# Substitutions in a minibinder against a DUF4186 protein

The target, a gammaproteobacterial DUF4186 domain-containing protein: MGWQPLMATVDRINAAISARRIYPDIQIMFSIDHVFKRLAASPFRQRFHLGAKEYRYCQDKGPETVSQHAADFIARRLAPSEPEQDGKQTPMRGHPVFIAQHATATCCRGCLEKWHHIPAHTAMTPEQQEYAVRVILHWLHQEMQRPAPVAKERKSNKKISDIPDEAQQLNLL

The starting 65-residue minibinder: QARPPRLDAATEARLMRRWSRRNDRAHRLERYMDAVKAGLVRPNRKIEDSFNPDEDEDDDYNWYQ

In silico complex, binder last:
């Protein structure tokens, strides 16, 4: 079984909290529950969903492999104190983790600071990196509970973003 | 099977600039939608239509496949 539903885990954590235990994992789970309530109130963040290609990729690779990819992307691309092209470098699609990053506001250091209270301009600690990966995977687990998206029958429609690749004269077109 | 070979440096730089432009539009749209929700600005269809998250659906860059 690859992508398990998450709600049973939250109920188990609530039971541990009732036992008055202080635990780093419980703090992370509480923080994730809170931030997902805030994300649900953002019309912009609610626009992101996996497409058929990314959904199939998640099915084919499973949550453990996708989690490793997420950890690698966070550690290499965002964790440094001053990431290259921060705020500009995370693709919108391609790998399911990228879509999840935009949906969860883990796509840049500014978003990580605003939404997740992880200070910009300081390297992310291993604990902060683990938190970001868990947020990403939490969103992916939710998406994988949805029916598989229908592959879009988009023939080579002449959209501006598709057709004018000749505008790539490096002049920001 | 190992990771596929990386794209050449010029191609990767071109894709990074494309991603940068789309990230800039996405951030502007988010600020706009927040401002509309807060009653600070009026709805504007040009701004709402300025970003489509599906535009990169056919991106061939393969990070791990």
């Amino acid at each position: 079984m690859g992508w398990q539903p998450l709600m049973a885990t939250v109920d188990r954590i609530n039971a541990a909290i009732s036992a008055r235990r202080i635990y780093p994992d419980i703090q992370i789970m509480f923080s994730i529950d809170h931030v997902f309530k805030r994300l649900a109130a953002s019309p912009f963040r609610q626009r992101f969903h996996l497409g058929a290609k990314e959904y199939r990729y998640c099915q084919d690779k499973g949550p453990e492999t996708v989690s490793q990819h997420a950890a690698d992307f966070i550690a290499r691309r965002l964790a440094p104190s001053e990431p290259e092209q921060d705020g500009k470098q995370t693709p919108m699609r391609g790998h399911p983790v990228f879509i999840a990053q935009h949906a969860t506001a883990t796509c840049c250091r500014g978003c990580l600071e605003k939404w997740h209270h992880i200070p910009a301009h300081t390297a992310m600690t291993p604990e902060q990196q683990e938190y970001a990966v868990r947020v990403i995977l939490h969103w992916l687990h939710q998406e994988m509970q949805r029916p598989a998206p229908v592959a879009k029958e988009r023939k080579s429609n002449k959209k501006i973003s598709d057709i004018p690749d000749e505008a790539q004269q490096l002049n920001l077109l | 099977q190992a990771r596929p070979p990386r794209l050449d440096a010029a191609t990767e730089a071109r894709l990074m600039r494309r991603w940068s432009r789309r990230n800039d539009r996405a951030h502007r749209l988010e600020r706009y939608m927040d401002a509309v929700k807060a009653g600070l600005v009026r709805p504007n269809r040009k701004i709402e239509d300025s970003f489509n998250p599906d535009e990169d659906e056919d991106d061939d860059y393969n990070w791990y496949q």

The target's site combines helical surfaces bearing the aromatic F44, F73 and F98 with a loop running from E84 to H95. All structures and binding outcomes here are computed predictions, not measurements.

Each trial alters the template, the best binder so far, and only improvements carry forward. Substituted residues always belong to the binder.

## R18K

R18, in the first helix, has no stable target contact. Does R18K make this a weaker binder?

No, predicted binding is about unchanged. Lysine keeps the positive charge and likewise finds no partner.

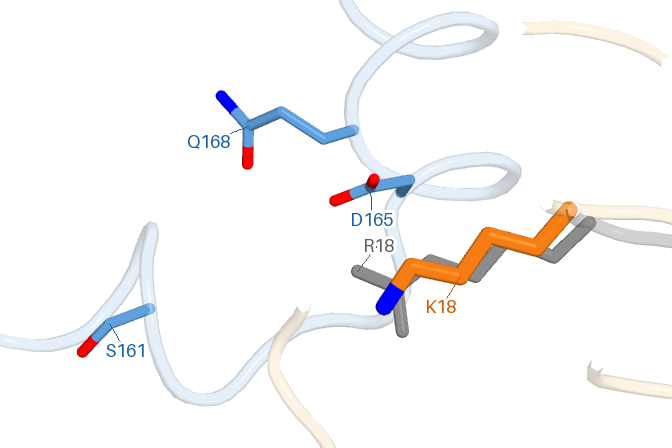
R18K, with the old side chain gray, the new one orange, and target S161, D165 and Q168 blue. These views use one predicted model apiece and draw its polar contacts as dashes; a bond that most other predictions lack is treated as absent in the text.

## R14G and R21G

In the same helix, R14 has no lasting contact, while R21 hydrogen-bonds to the backbone of target L173. How do two glycines look for binding?

Poor; predicted binding deteriorates. Neither glycine engages the target. The lost bond or a floppier helix could be responsible.

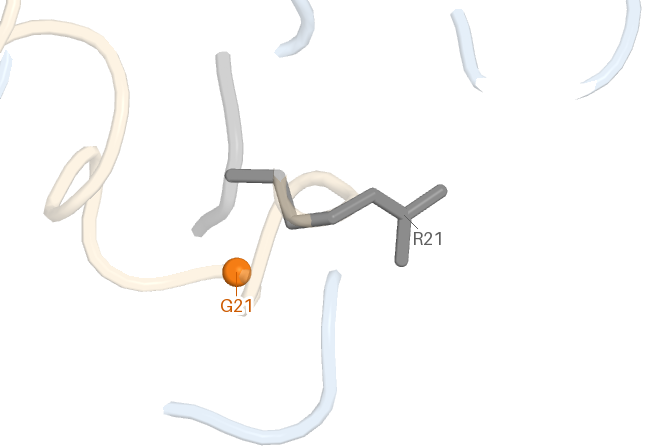
R21G, with the old binder overlaid on the new pose and no target residue nearby.

## R18Y

Does replacing the unpartnered R18 with tyrosine gain or lose affinity?

It gains predicted affinity and becomes the template. The binder repositions, and Y18 rests against target L173. An aromatic ring probably offers this leucine a better nonpolar surface than arginine or lysine does.

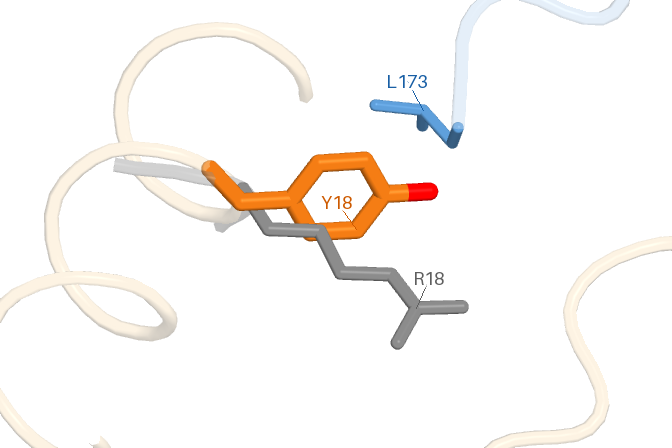
R18Y beside target L173, with the old binder overlaid on the new pose.

## R3D and N23V

Loop residue R3 forms a salt bridge with target D72, near the like-charged R76. Helical N23 hydrogen-bonds to the target backbone at K88 and T90. Can the R3D and N23V variant out-bind the template?

No, it is predicted to fall short. D3 disengages, while V23 touches target K88, M92 and H102 but cannot supply asparagine's hydrogen bonds. Either polar loss may matter.

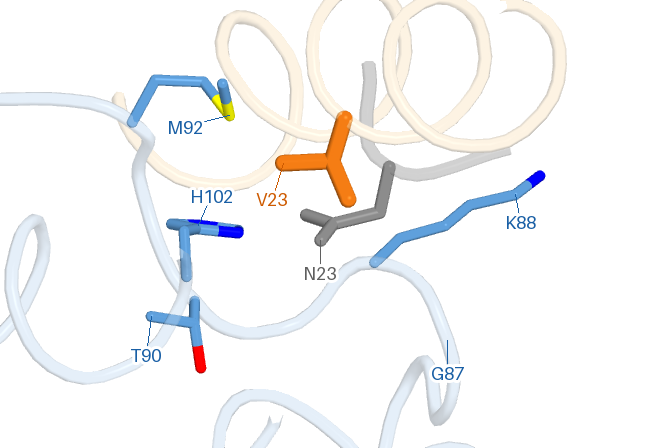
N23V among target G87, K88, T90, M92 and H102.

## S20G

S20, in the first helix, hydrogen-bonds to target Q85. Is S20G predicted to strengthen or weaken binding?

It is predicted to weaken it greatly. G20 only grazes target K88, and nearby binder residues W19, N23 and H27 lose contacts. In this template, serine may help seat the helix.

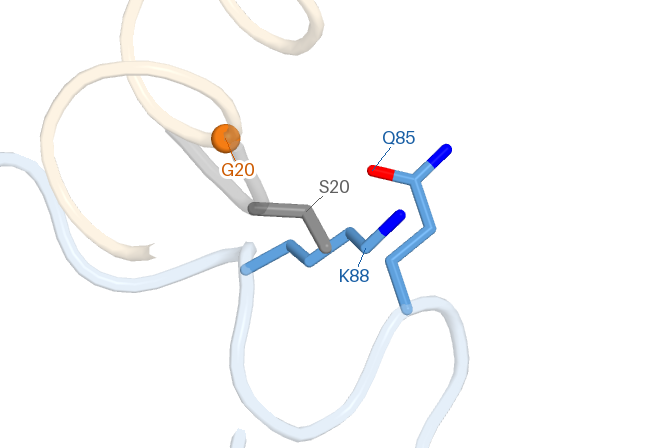
S20G near target Q85 and K88.

## W19L and K46Y

W19 lies against target Q89, P91 and M92; K46, in the second helix, has no stable partner. Do W19L and K46Y reduce affinity?

Yes, predicted affinity drops sharply, and the binder cannot be placed reliably. Leucine may be too small to replace tryptophan's broad ring, though K46Y could also contribute.

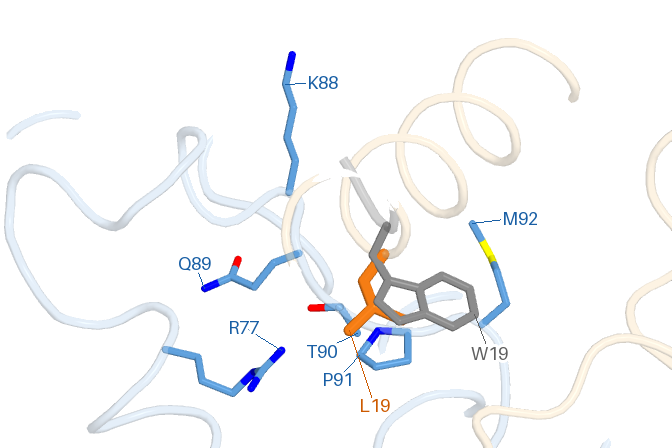
W19L overlaid on the earlier pose, near target Q89, P91 and M92.

## K37R

K37, in the first helix, hydrogen-bonds to the backbone of target A41 and touches P43. Does K37R make a weaker binder?

Yes, weaker in the prediction. Arginine still meets target P43 but loses the hydrogen bond, suggesting that geometry matters beyond charge.

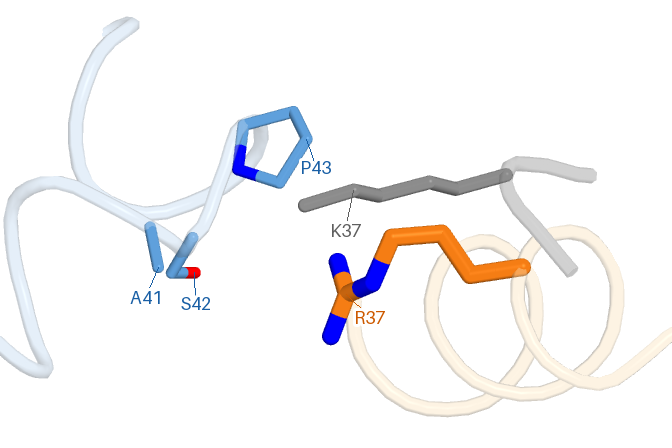
K37R beside target A41, S42 and P43.

## S20P

S20 both touches and hydrogen-bonds to target Q85. How does proline look here?

Very poor; predicted binding deteriorates steeply, leaving no trustworthy bound arrangement. Proline lacks both the hydroxyl and a backbone amide hydrogen, so it probably distorts the helix too.

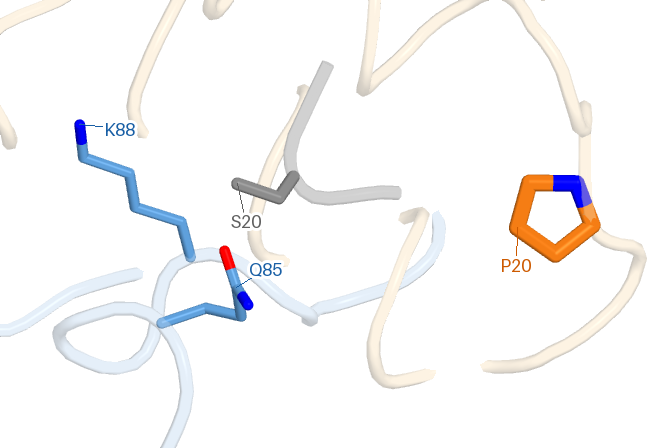
S20P overlaid on the earlier pose, near target Q85 and K88.

## R3Q and D58H

R3 pairs with target D72, while loop residue D58 has no settled contact. Do R3Q and D58H gain or lose affinity?

They lose predicted affinity. Q3 finds no partner, and H58 merely brushes target I160. The missing salt bridge is a plausible cause, but neither trial at position 3 isolates it.

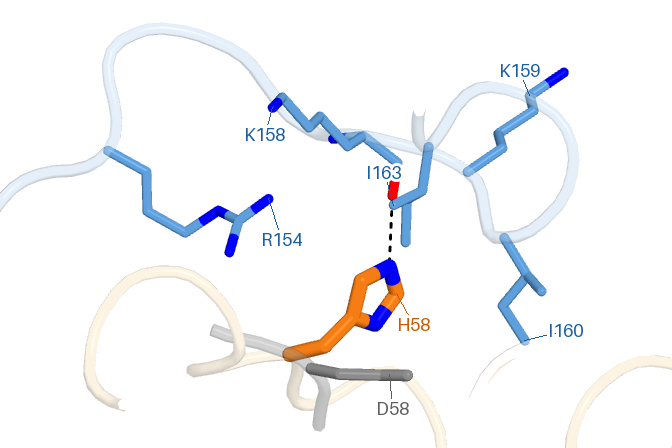
D58H near target K158, K159 and I160, with the old binder overlaid on the new pose.

## S20G and W63P

S20 bonds to target Q85, and W63, in the binder's tail, has no stable contact in this template. Can S20G with W63P out-bind it?

Yes, it is predicted to, and both substitutions enter the template. G20 skims target K88 and Q89, while P63 nestles against target F73 and F98. Binder Y61 gains a backbone hydrogen bond with target H95. Since S20G alone does badly, the gain points to W63P, whose compact ring may suit the aromatic patch and stiffen the tail.

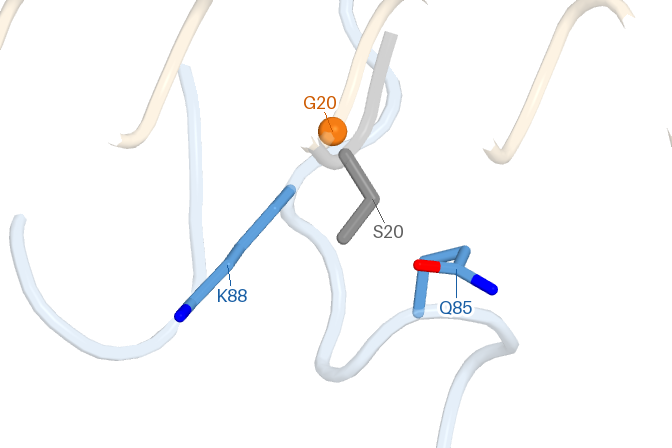
S20G beside target Q85 and K88.

## R25Q and K37L

Helical R25 touches target I163, and K37 bonds to the backbone of target A41. Are R25Q and K37L predicted to strengthen or weaken binding?

They are predicted to weaken it. Q25 loses its contact, and L37 retains only target P43. As with K37R, the missing hydrogen bond may matter, although R25Q clouds the comparison.

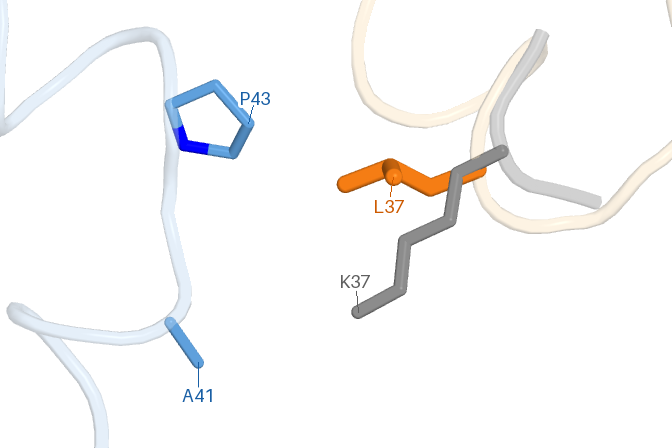
K37L near target A41 and P43, with the old binder overlaid on the new pose.

## D8S

D8, in the opening loop, makes no persistent target contact. Does D8S reduce affinity?

Yes, computed affinity seems to decrease. Serine is equally unengaged, and the contacts do not explain the loss.

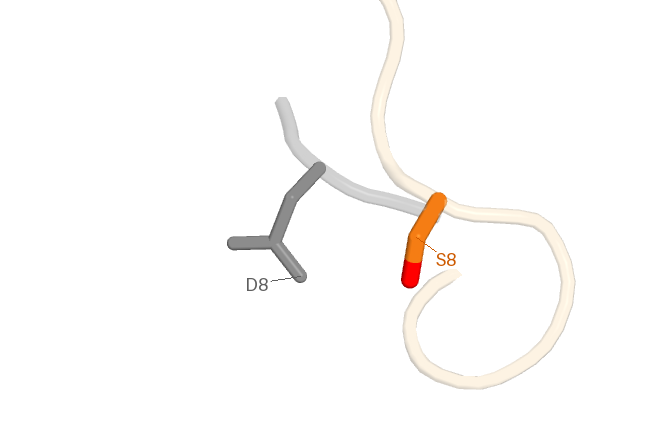
D8S, with no target residue close enough to draw.

## E48M

E48, in the second helix, hydrogen-bonds through its backbone to target R47. Does E48M make a weaker binder?

Yes, modelled binding is weaker. The bond survives, but the binder moves and its Q1 loses a hydrogen bond to target H69. The cost may therefore be indirect.

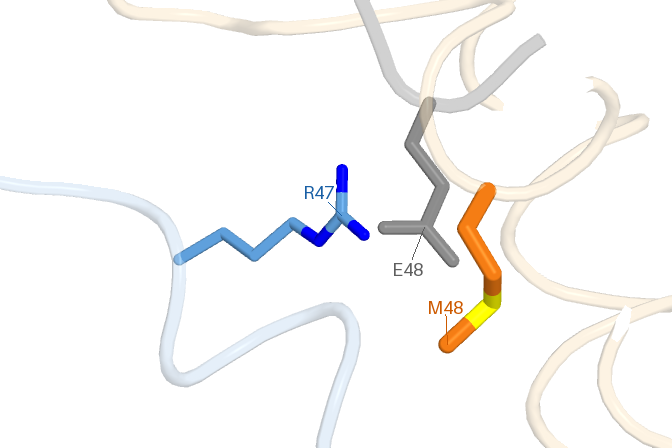
E48M beside target R47.

## D58G

D58 has no regular partner on the target. How does D58G look for binding?

Unremarkable, with predicted binding about unchanged. Glycine also makes no lasting contact, so this side chain appears dispensable. The template keeps D58.

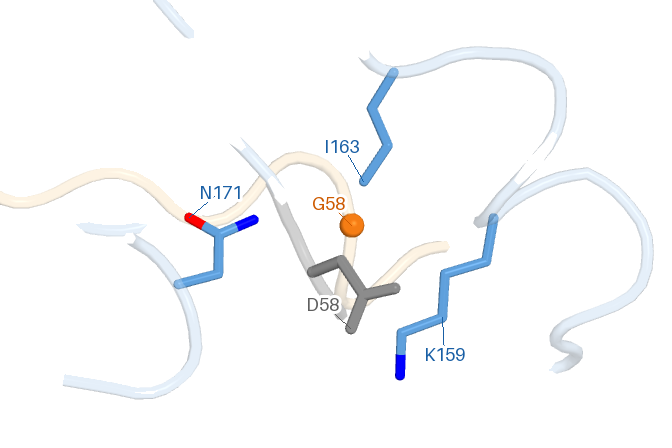
D58G near target K159, I163 and N171.

## E55S

Loop residue E55 lightly touches target R93, S156 and K158. Does E55S gain or lose affinity?

It loses predicted affinity. The shorter, neutral serine holds none of these contacts and probably gives up attraction to the basic residues.

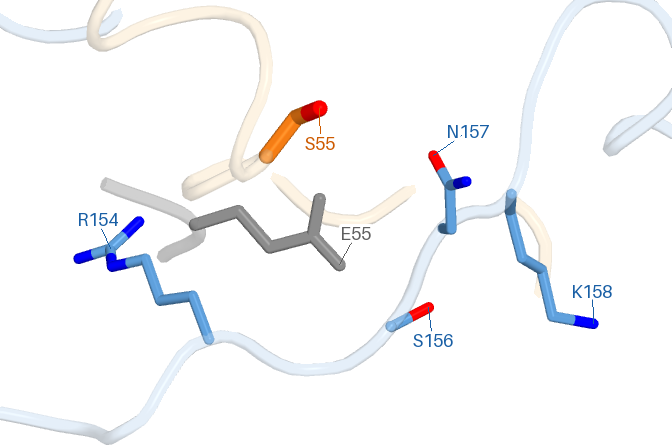
E55S near target R154, S156, N157 and K158.

## V41M and P53D

Both positions lie in loops. V41 has no stable contact, while P53 touches target F48 and bonds through its backbone to target R93. Can V41M with P53D out-bind the template?

Yes, in the prediction it can, and it becomes the template. M41 stays unengaged and D53 only grazes target L172. Elsewhere, binder G20 gains a backbone bond with target K88, and binder D60 meets target R93. Removing proline may let the acidic loop resettle, but neither substitution is tested alone.

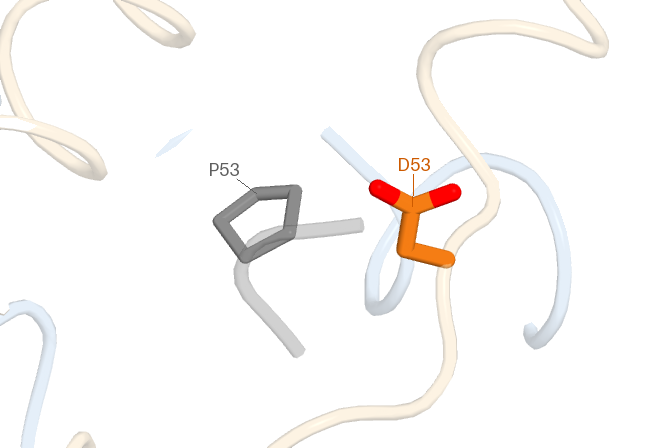
P53D, with the old binder overlaid on the new pose and no target residue nearby.

## Y61A and N62E

In the tail, Y61 lies against target P91 and F98 and pairs backbones with R93 and H95. Binder N62 touches target Y57, G94 and H95. Are Y61A and N62E predicted to strengthen or weaken binding?

They are predicted to weaken it severely, and the binder docks differently. A61 has no stable contact, while E62 sits near the like-charged target D162. Lost aromatic packing and charge repulsion could both contribute.

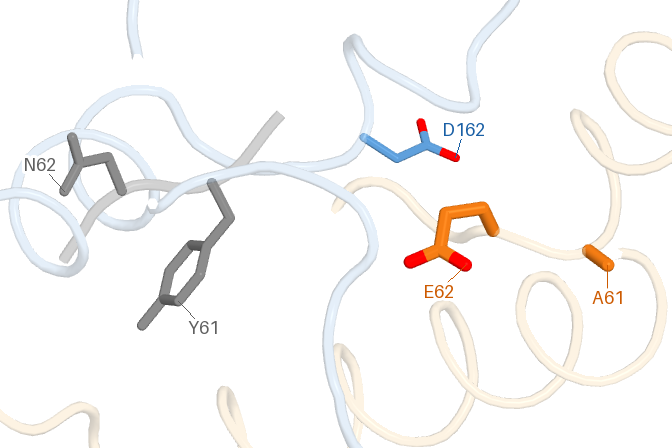
Y61A and N62E with target D162, the old binder overlaid on the new pose.

## D24E

Helical D24 forms a salt bridge with target K88. Does D24E reduce affinity?

No, predicted affinity seems steady, and the template keeps D24. Glutamate preserves the bridge, presumably because the flexible lysine accommodates either length.

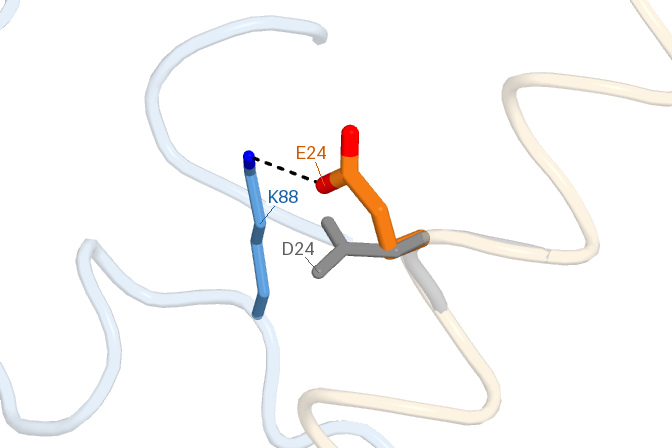
D24E beside target K88.

## What the target wants

The best design carries R18Y, S20G, V41M, P53D and W63P. It has a confidently modelled interface and is predicted to bind far better than the start.

Its sequence: QARPPRLDAATEARLMRYWGRRNDRAHRLERYMDAVKAGLMRPNRKIEDSFNDDEDEDDDYNPYQ

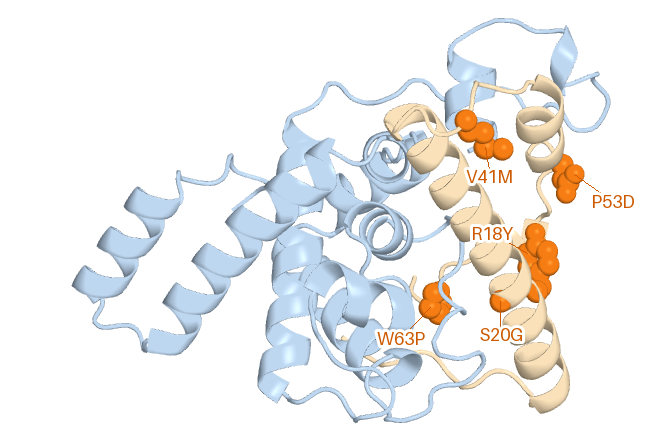
The final complex, with the target pale blue, the binder pale orange and substituted side chains as orange spheres.

Along the binder's first helix, the predictions favor a broad ring at 19 against target P91, an amide at 23 for backbone bonding, and lysine at 37 reaching target A41. Either acid at 24 suits target K88. Tyrosine at 18 helps when introduced, though its contact does not persist in the final complex. Binder A26, L29, E30 and M33 cover target F44 but remain untested.

At the binder's ends, they favor arginine at 3 for target D72, acidic residues near target R93, and tyrosine at 61 with proline at 63 over target P91, F98 and F73. The evidence for positions 3, 19, 23 and 61 comes from paired substitutions and is less certain.

The predictions argue against proline at 20, neutralizing 55 with serine, and giving up the hydrogen bond at 37. Glycine at 20 depends on context: it is costly alone but accommodated alongside W63P.